# Side-chain swaps in a minibinder against dystrophin

The target is dystrophin, in a sequence that may cover only part of the protein: MKLKKVRENLNCMTQTTCWDHPKMTELYQSLADLNNVRFSAYRTAMKLRRLQKALCLDLLSLSAACDALDQHNLKQNDQPMDILQVINCLTTIYDRLEQEHNNLVNVPLCVDMCLNWLLNVYDTGRTGRIRVLSFKTGIISLCKAHLEDKYRYLFKQVASSTGFCDQRRLGLLLHDSIQIPRQLGEVASFGGSNIEPSVRSCFQFVSYLLKPQVPFLCFRN

The starting minibinder is: MPPSRISLESFSELFRPVKKALLDDDDGDEFSDGLKFLFRILILFVPPSGDDGDEEIFKKLFKK

This is the structural model for those sequences.
């Protein structure tokens, strides 16, 4: 037991930056102005766009995100990342963005803000850890990529070695996806936090799509 | 009988009616729970696409 272990991260002990970042608090308060928007899909998209731009993730390509994940050997999706591992991967991401976008990216600030966001989404218990899958889901959801590239990538993260998902595996993806709108106060718009009925419905709907010789049945049932 | 597992291709097909509903200005309220959820997950991924198809969905969401 060393002093470093007692003070898990000196920056965490001295900062409001891990869970209580002043600029992120300001951002979250500004998102509350959108609560007057009545159409929940529109309101949610507006909140996500402001969050994305505040974190400079609108500059991040999927390939750059994947390169950083590979560099940090983040392949075991069920394994935890501690705060230092998260900071190190985020630093790789934002250093590259700063190099690519000359003077548009404040690396220390963006790292601190994105760390705060990820912890508020995925570490509500303040354990100082998030799963690799959660980190990937958060970053890829907000990165600049085609919608199809995002959900294809994330599906592959939970699929088996043969490229298939059962209901349990799809549930892993949906669980980490729902945490983002939950942190924004929008989970009710997504049918609540219980994803199990939604997973079952996805599989039921797929069964209609997999009956090609009887497309008429897809419309009647 | 629902399948015991799905491929990436089958999963991707679930988004086709959801994308169409967004382009047709459909609220998606009558969708089953699974499609409703996918509809809202698609919204999660909307911020920036850069492509014509995704841009059209993006424009629909921000014109309301």
């Amino acid at each position: 037991m060393k002093l470093k272990k007692v003070r898990e991260n000196l920056n965490c002990m001295t900062q409001t930056t891990c869970w209580d970042h002043p600029k992120m608090t300001e951002l979250y308060q500004s998102l509350a102005d959108l609560n007057n928007v009545r159409f929940s899909a529109y309101r949610t998209a507006m909140k996500l766009r402001r969050l994305q731009k505040a974190l400079c993730l609108d500059l991040l390509s999927l390939s750059a995100a994947c390169d950083a994940l590979d560099q940090h050997n983040l392949k075991q999706n069920d394994q935890p990342m501690d705060i230092l591992q998260v900071i190190n991967c985020l630093t790789t991401i934002y250093d590259r963005l700063e190099q690519e976008h000359n003077n548009l990216v404040n690396v220390p600030l963006c790292v601190d803000m994105c760390l705060n966001w990820l912890l508020n989404v995925y570490d509500t218990g303040r354990t100082g850890r998030i799963r690799v899958l959660s980190f990937k889901t958060g970053i890829i959801s907000l990165c600049k990529a085609h919608l199809e590239d995002k959900y294809r990538y994330l599906f592959k993260q939970v699929a088996s070695s043969t490229g298939f998902c059962d209901q349990r595996r799809l549930g892993l993806l949906l669980h980490d996806s729902i945490q983002i709108p939950r942190q924004l106060g929008e989970v009710a718009s997504f049918g609540g936090s219980n994803i199990e009925p939604s997973v079952r419905s996805c599989f039921q709907f797929v069964s209609y799509l997999l009956k090609p010789q009887v497309p008429f049945l897809c419309f009647r049932n | 009988m629902p399948p015991s597992r799905i491929s990436l291709e089958s999963f991707s097909e679930l988004f086709r009616p959801v994308k169409k509903a967004l382009l047709d200005d459909d609220d998606g309220d009558e969708f089953s729970d699974g499609l409703k959820f996918l509809f809202r997950i698609l919204i999660l991924f909307v911020p920036p696409s850069g492509d014509d198809g995704d841009e059209e969905i993006f424009k629909k969401l921000f014109k309301k």

All structures and binding effects here are computed predictions that experiments would still have to confirm.

## Pro2→Glu, Ser7→Leu, Leu8→Val and Phe15→Tyr

These swaps bring a large predicted loss against the starting design, which remains the incumbent. In the binder's opening loop, Pro2 rests on target Phe203 and Gln204, and Ser7 on Phe164. In helix 1, Leu8 meets target Arg152, Phe155 and Lys156, while Phe15 meets Tyr151. The variant has no reliable placement, so no single swap can be blamed.

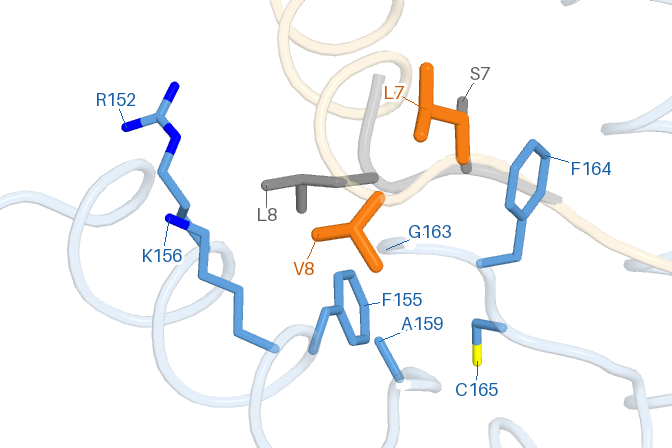
Leu8→Val and Ser7→Leu near target Arg152, Phe155 and Phe164, with old side chains gray, new ones orange and target residues blue. Only one of the repeated predictions is pictured each time, with dashes for its possible hydrogen bonds; some don't hold up in repeat predictions, and the text doesn't count them.

## Asp54→Phe

The result is a predicted loss. Binder loop residue Asp54 lies against target Leu147 and hydrogen-bonds to its backbone. A phenyl ring cannot make that bond, and Phe54 finds no lasting partner. The binder shifts, and its Phe37 leaves target Leu174, Ile178 and Ile195, suggesting that the aspartate helps hold it in position.

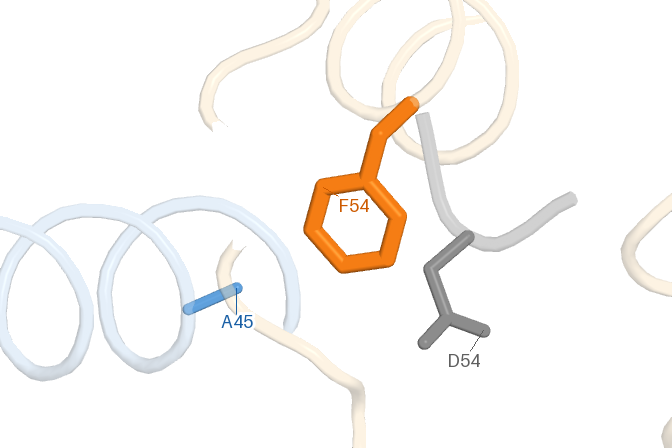
Asp54→Phe with target Ala45, the old binder overlaid on the new pose.

## Glu13→Ala, Leu14→Asp, Phe15→His and Phe37→Leu

A large predicted loss follows, and the complex cannot be modelled with confidence. In the incumbent's helix 1, Glu13 only grazes target Leu209, Leu14 nestles against Cys202, Phe205, Val206 and Leu209, and Phe15 touches Tyr151. Phe37, in helix 2, covers target Leu174, Ile178, Ile195 and Ser198. Putting a charge into Leu14's oily surroundings is a plausible cause, though the other swaps may contribute.

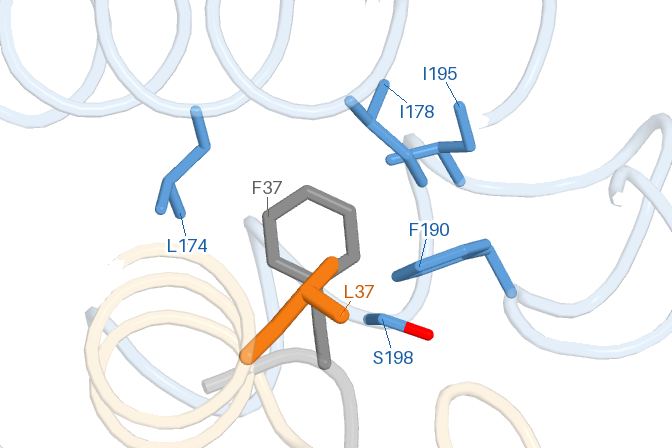
Phe37→Leu among target Leu174, Ile178, Phe190, Ile195 and Ser198.

## Phe11→Ile, Phe15→Met, Asp51→Tyr and Phe62→Leu

This design registers a predicted loss. In helix 1, Ile11 keeps target Tyr151 and Phe155 but falls short of Leu170, while Met15 still meets Tyr151. Loop residue Tyr51 trades aspartate's hydrogen bond to target His146 for packing along Lys144, Ala145 and His146. In helix 3, Leu62 gives up phenylalanine's hold on target Tyr42, Ala45 and Met46. Smaller side chains may leave these surfaces underfilled, but the effects cannot be separated.

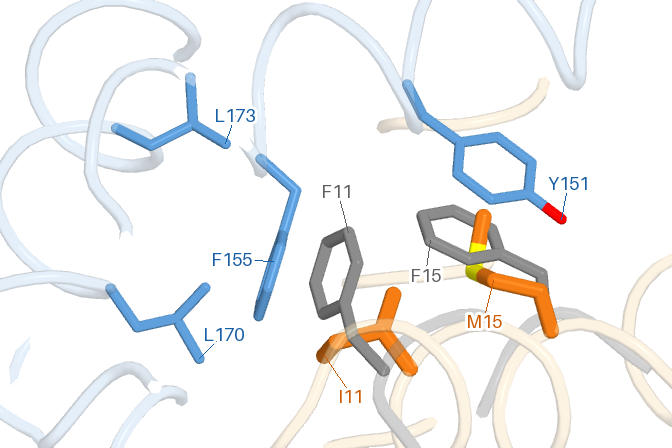
Phe11→Ile and Phe15→Met beside target Tyr151, Phe155, Leu170 and Leu173.

## Arg40→Trp

The swap yields a predicted gain, and this design becomes the incumbent. Arg40, in binder helix 2, packs against target Ser189 and Phe190 and hydrogen-bonds to the Ser189 backbone. Tryptophan retains only Phe190, while binder Asp33 picks up target Pro197 and Ser198, and Phe37 lets go of Ile178 and Ile195. An aromatic ring may suit Phe190 better than a flexible, charged side chain does, even at the price of a hydrogen bond.

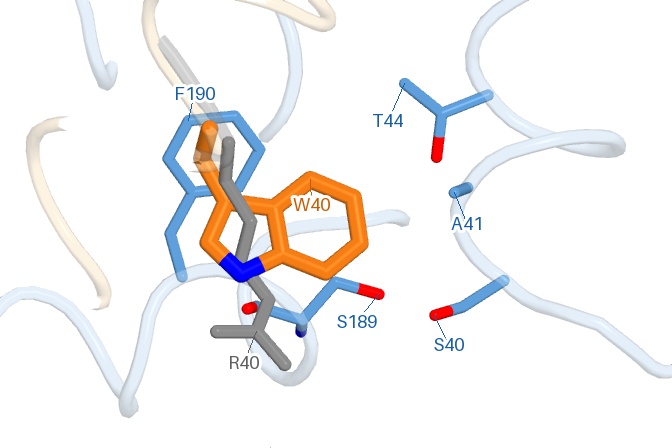
Arg40→Trp near target Ser40, Ala41, Thr44, Ser189 and Phe190.

## Pro3→Ala, Leu8→Tyr, Phe11→Trp and Asp52→Asn

Against the Trp40 incumbent, the predicted loss is large. In the loops, Ala3 keeps little of proline's contact with target Phe203 and Val206, and Asn52 loses aspartate's packing on Lys144 and backbone hydrogen bond to His146. In helix 1, Tyr8 adds hydrogen bonding to target Glu148, but Trp11 drops Tyr151 and Leu173. The new bonding evidently fails to offset the other changes, and a bigger ring at position 11 does not cover more of the target.

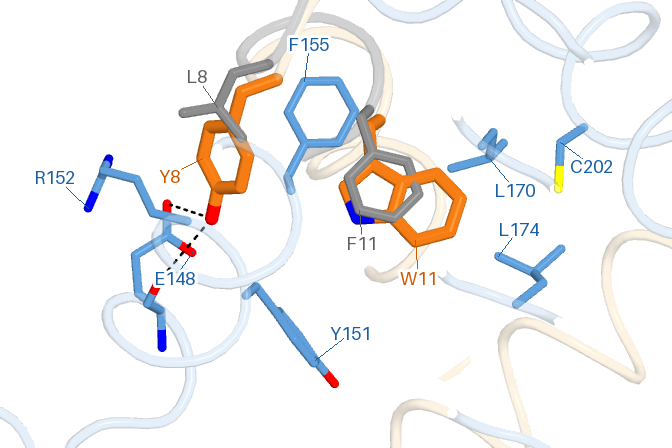
Leu8→Tyr and Phe11→Trp near target Glu148, Tyr151, Phe155 and Leu170.

## Asp25→Leu

Here too the model predicts a large loss. Asp25 sits in an acidic binder loop and only brushes target Phe39 and Tyr42; leucine makes no stable contact. The binder moves, losing contacts with target Phe216, Phe205 and Pro197. So faint an original contact does not explain the result, though aspartate may favor a loop shape that leucine does not.

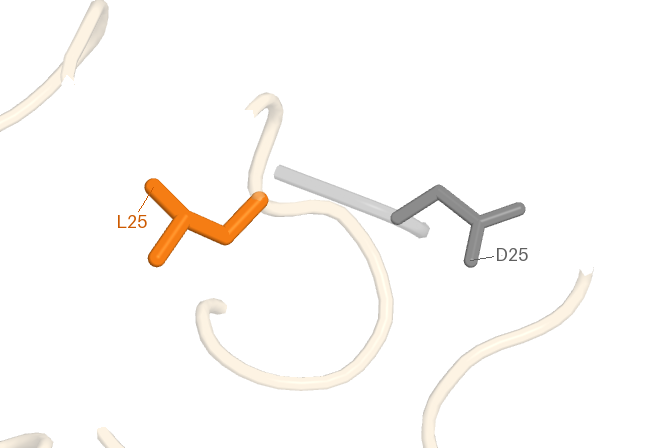
Asp25→Leu, with the old binder overlaid on the new pose and no target residue close enough to draw.

## Ile6→Tyr, Phe31→Ile, Asp33→Thr and Pro48→Asn

Together these produce a large predicted loss, with no dependable pose. Among the incumbent's loop residues, Ile6 packs against target Phe155 and Phe203 and pairs its backbone with Cys165, Phe31 touches Phe216, and Pro48 meets Gln52 and Leu142. Asp33, in helix 2, contacts target Pro197 and Ser198. Tyrosine might crowd the Ile6 site, but several attachment points change at once.

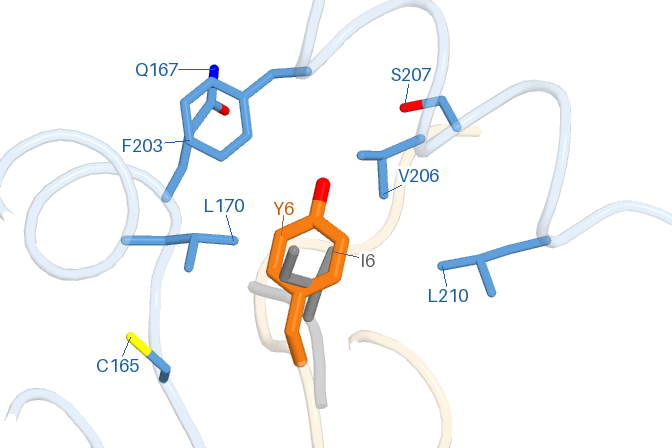
Ile6→Tyr near target Cys165, Leu170, Phe203 and Val206.

## Pro48→Leu

On its own, this swap gives a predicted loss. Leucine still packs against target Gln52 and Leu142, but the backbone hydrogen bond from this position to Gln52 disappears. Proline's ring restricts the backbone, so it may hold the loop after binder helix 2 in a useful shape that leucine cannot enforce.

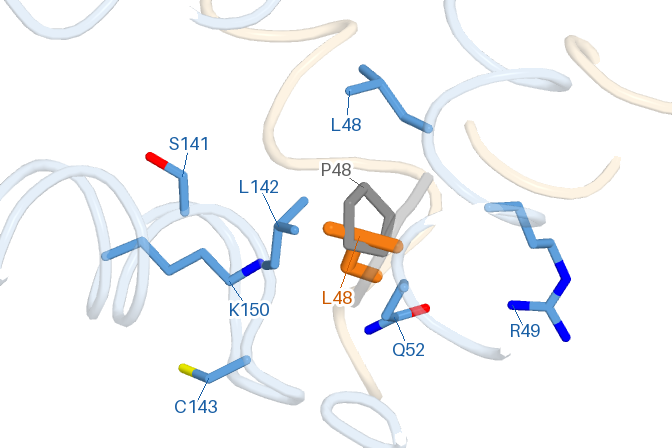
Pro48→Leu beside target Arg49, Gln52 and Leu142.

## Gly34→Ile

Predicted binding suffers a large loss. Gly34, in binder helix 2, lies in light contact with target Ser198, Ser201 and Cys202. In the variant, the binder is displaced and Ile34 lands on a different patch, at target Ala45, Leu48 and Gln52. The likely reason is that the original site has no room for a branched side chain. A glycine with little contact can still be important for letting a helix sit close.

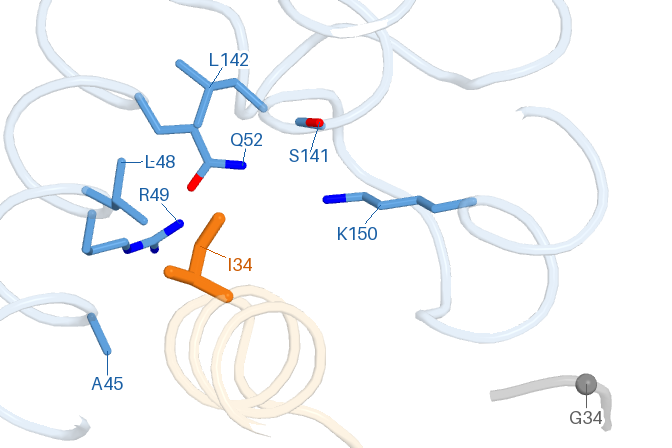
Gly34→Ile near target Ala45, Leu48 and Gln52, the old binder overlaid on the new pose.

## Phe15→Ile, Phe31→Ser, Gly50→Ala and Gly53→Glu

The combination shows a large predicted loss. Ile15 preserves the helix 1 contact with target Tyr151, but the loops fare differently. Ser31 abandons target Phe216, Ala50 skims Lys144 to His146 instead of Arg49, and Glu53 loses glycine's backbone hydrogen bond to Leu147. The pose also changes. Removing a ring and restricting flexible glycines could both matter.

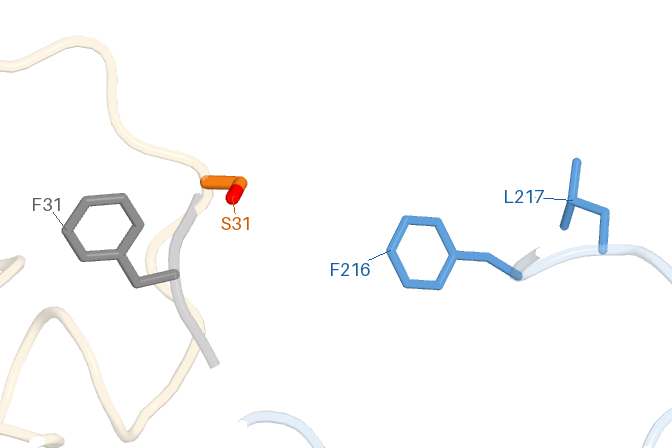
Phe31→Ser beside target Phe216 and Leu217.

## Asp27→Asn

This conservative swap leads to a predicted loss. Both side chains rest on target Phe39 from the binder's acidic loop, so the local contact offers no explanation. Farther along, binder Asp33 leaves target Pro197 and Ser198, while Phe37 regains Ile178. The missing negative charge may alter the loop, but that is conjecture.

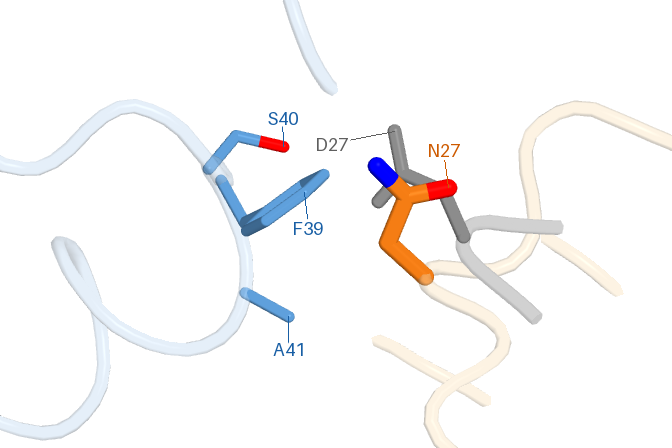
Asp27→Asn near target Phe39, Ser40 and Ala41.

## Lys60→Ile

A large loss is predicted. Lys60, in binder helix 3, hardly reaches target Tyr42, and isoleucine has no consistent partner. The binder repositions, giving up contacts with target Phe216, Phe205 and Pro197. The local contacts leave this unexplained; possibly a hydrophobic, β-branched residue changes how helix 3 sits.

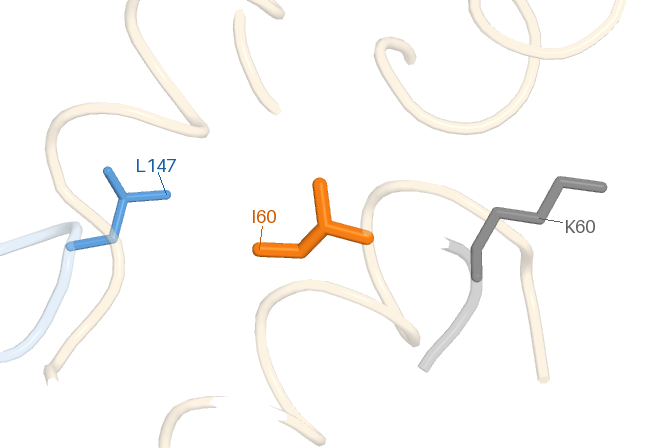
Lys60→Ile with target Leu147, the old binder overlaid on the new pose.

## Ser12→Asn, Phe15→Glu, Ser32→Ala and Pro48→Gly

These swaps incur a large predicted loss and leave the binder's placement uncertain. In the incumbent, helix 1 residues Ser12 and Phe15 both touch target Tyr151, while loop residues Ser32 and Pro48 meet Phe205 and Gln52, respectively. Glutamate replaces a ring with a charge, and glycine loosens a loop where leucine already fared worse than proline. Either could contribute.

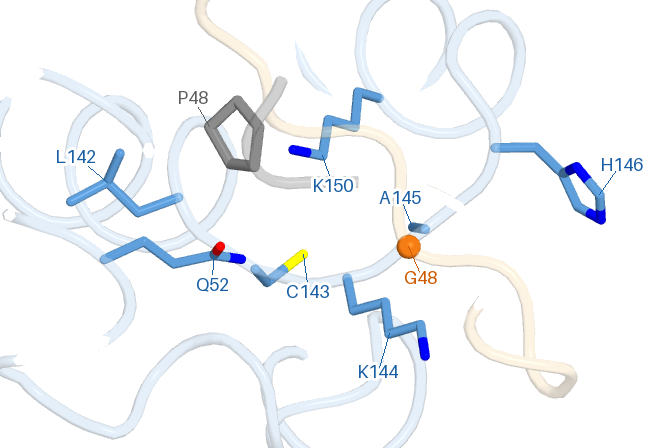
Pro48→Gly near target Gln52, Leu142 and Lys144, the variant overlaid on the earlier design's pose.

## Arg5→Met, Phe15→Trp, Pro17→Phe and Trp40→His

This set delivers a predicted gain over the Trp40 design and becomes the incumbent. In the opening loop, Met5 extends arginine's contact with target Phe164 to Cys165 and Asp166. In helix 1, Trp15 stays on target Tyr151, and Phe17 exchanges Leu209 and Phe216 for Phe205. In helix 2, His40 keeps target Phe190, adds Ala41, Thr44, Pro181 and Ser189, and hydrogen-bonds to the target's Ser40.

Binder Arg16 also forms a salt bridge with target Glu148. Histidine's compact, polar ring seems well matched to its partly polar site, but no swap can take the credit alone.

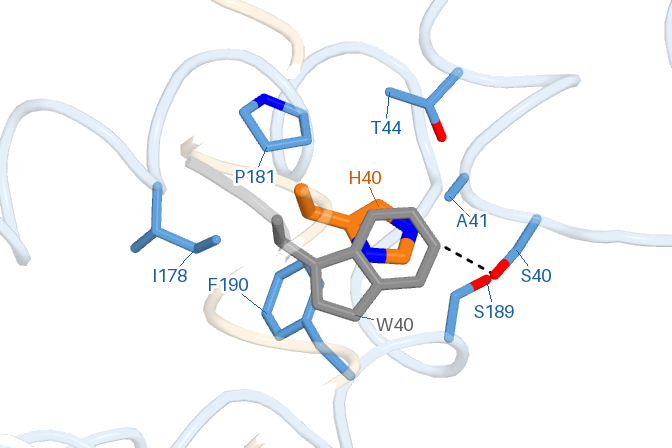
Trp40→His among target Ser40, Thr44, Pro181, Ser189 and Phe190.

## Leu8→Val

Compared with the His40 incumbent, this is a large predicted loss. Valine still touches target Arg152 and Phe155 from helix 1 and even adds Lys156, while the distant hydrogen bond between binder Asp25 and target Tyr42 vanishes. These contacts do not account for the size of the loss. Valine is shorter and less favorable in helices than leucine, which may matter here and in the earlier design containing it.

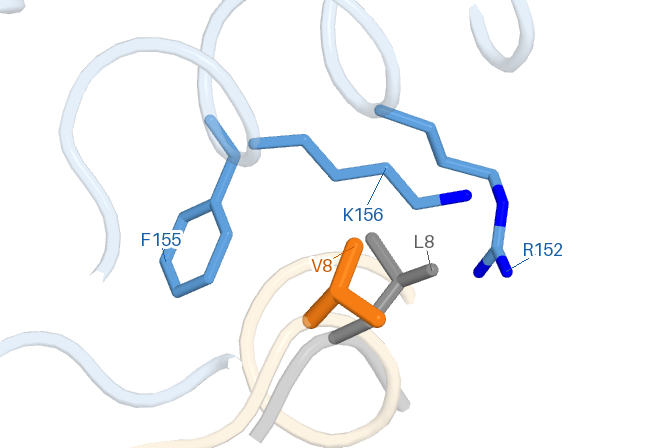
Leu8→Val beside target Arg152, Phe155 and Lys156.

## Ile41→Thr

The outcome is a large predicted loss. Ile41, in binder helix 2, packs against target Leu174, Ser177 and Ile178, whereas threonine makes only glancing contact with Ser177 and Phe190. Neighboring His40 also loses its packing on target Ser40. A smaller, polar side chain probably leaves this hydrophobic patch poorly filled.

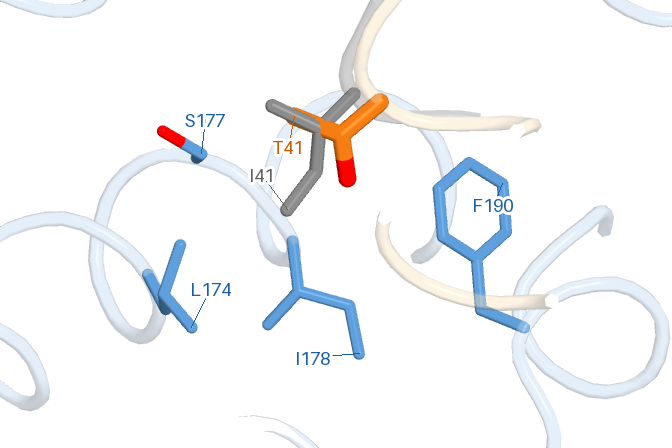
Ile41→Thr near target Leu174, Ser177, Ile178 and Phe190.

## The resulting design

The best design carries Arg5→Met, Phe15→Trp, Pro17→Phe and Arg40→His, the last reached by way of tryptophan. It shows a large predicted gain over the start, with a confidently modelled interface.

Its sequence is: MPPSMISLESFSELWRFVKKALLDDDDGDEFSDGLKFLFHILILFVPPSGDDGDEEIFKKLFKK

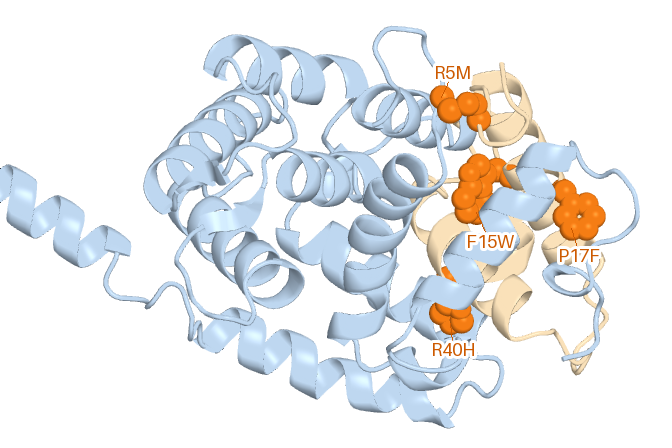
The final complex, with the target pale blue, the binder pale orange and side chains that differ from the start as orange spheres.

## What the predictions favor against dystrophin

The predictions favor hydrophobic packing from binder helices 1 and 2 and the opening loop. Ile6, Leu8, Phe11 and Leu14 cover the target surface around Phe155, Leu170 and Val206, with Ile6 also pairing its backbone with Cys165. Binder Phe37 and Ile41 cover target Leu174 and Ile178, while Leu44 meets Ile180 and Phe45 meets Leu147, Tyr151 and Leu154. In helix 3, Phe62 rests on target Ala45 and Met46. Single swaps support leucine at 8 and isoleucine at 41; the other assignments rest on modelled contacts or grouped swaps.

At binder position 40, an aromatic ring beside target Phe190 is favored. Tryptophan has support on its own, while histidine has support only together with Met5, Trp15 and Phe17.

The models also favor keeping Gly34 for a close helix approach, Pro48 for loop shape and Asp54 for its hydrogen bond to the target's Leu147 backbone. Avoid shrinking or adding polarity to the central hydrophobic side chains, and be wary of replacing peripheral charges: removing Asp25, Asp27 or Lys60 brings a predicted loss despite their modest contact with the target.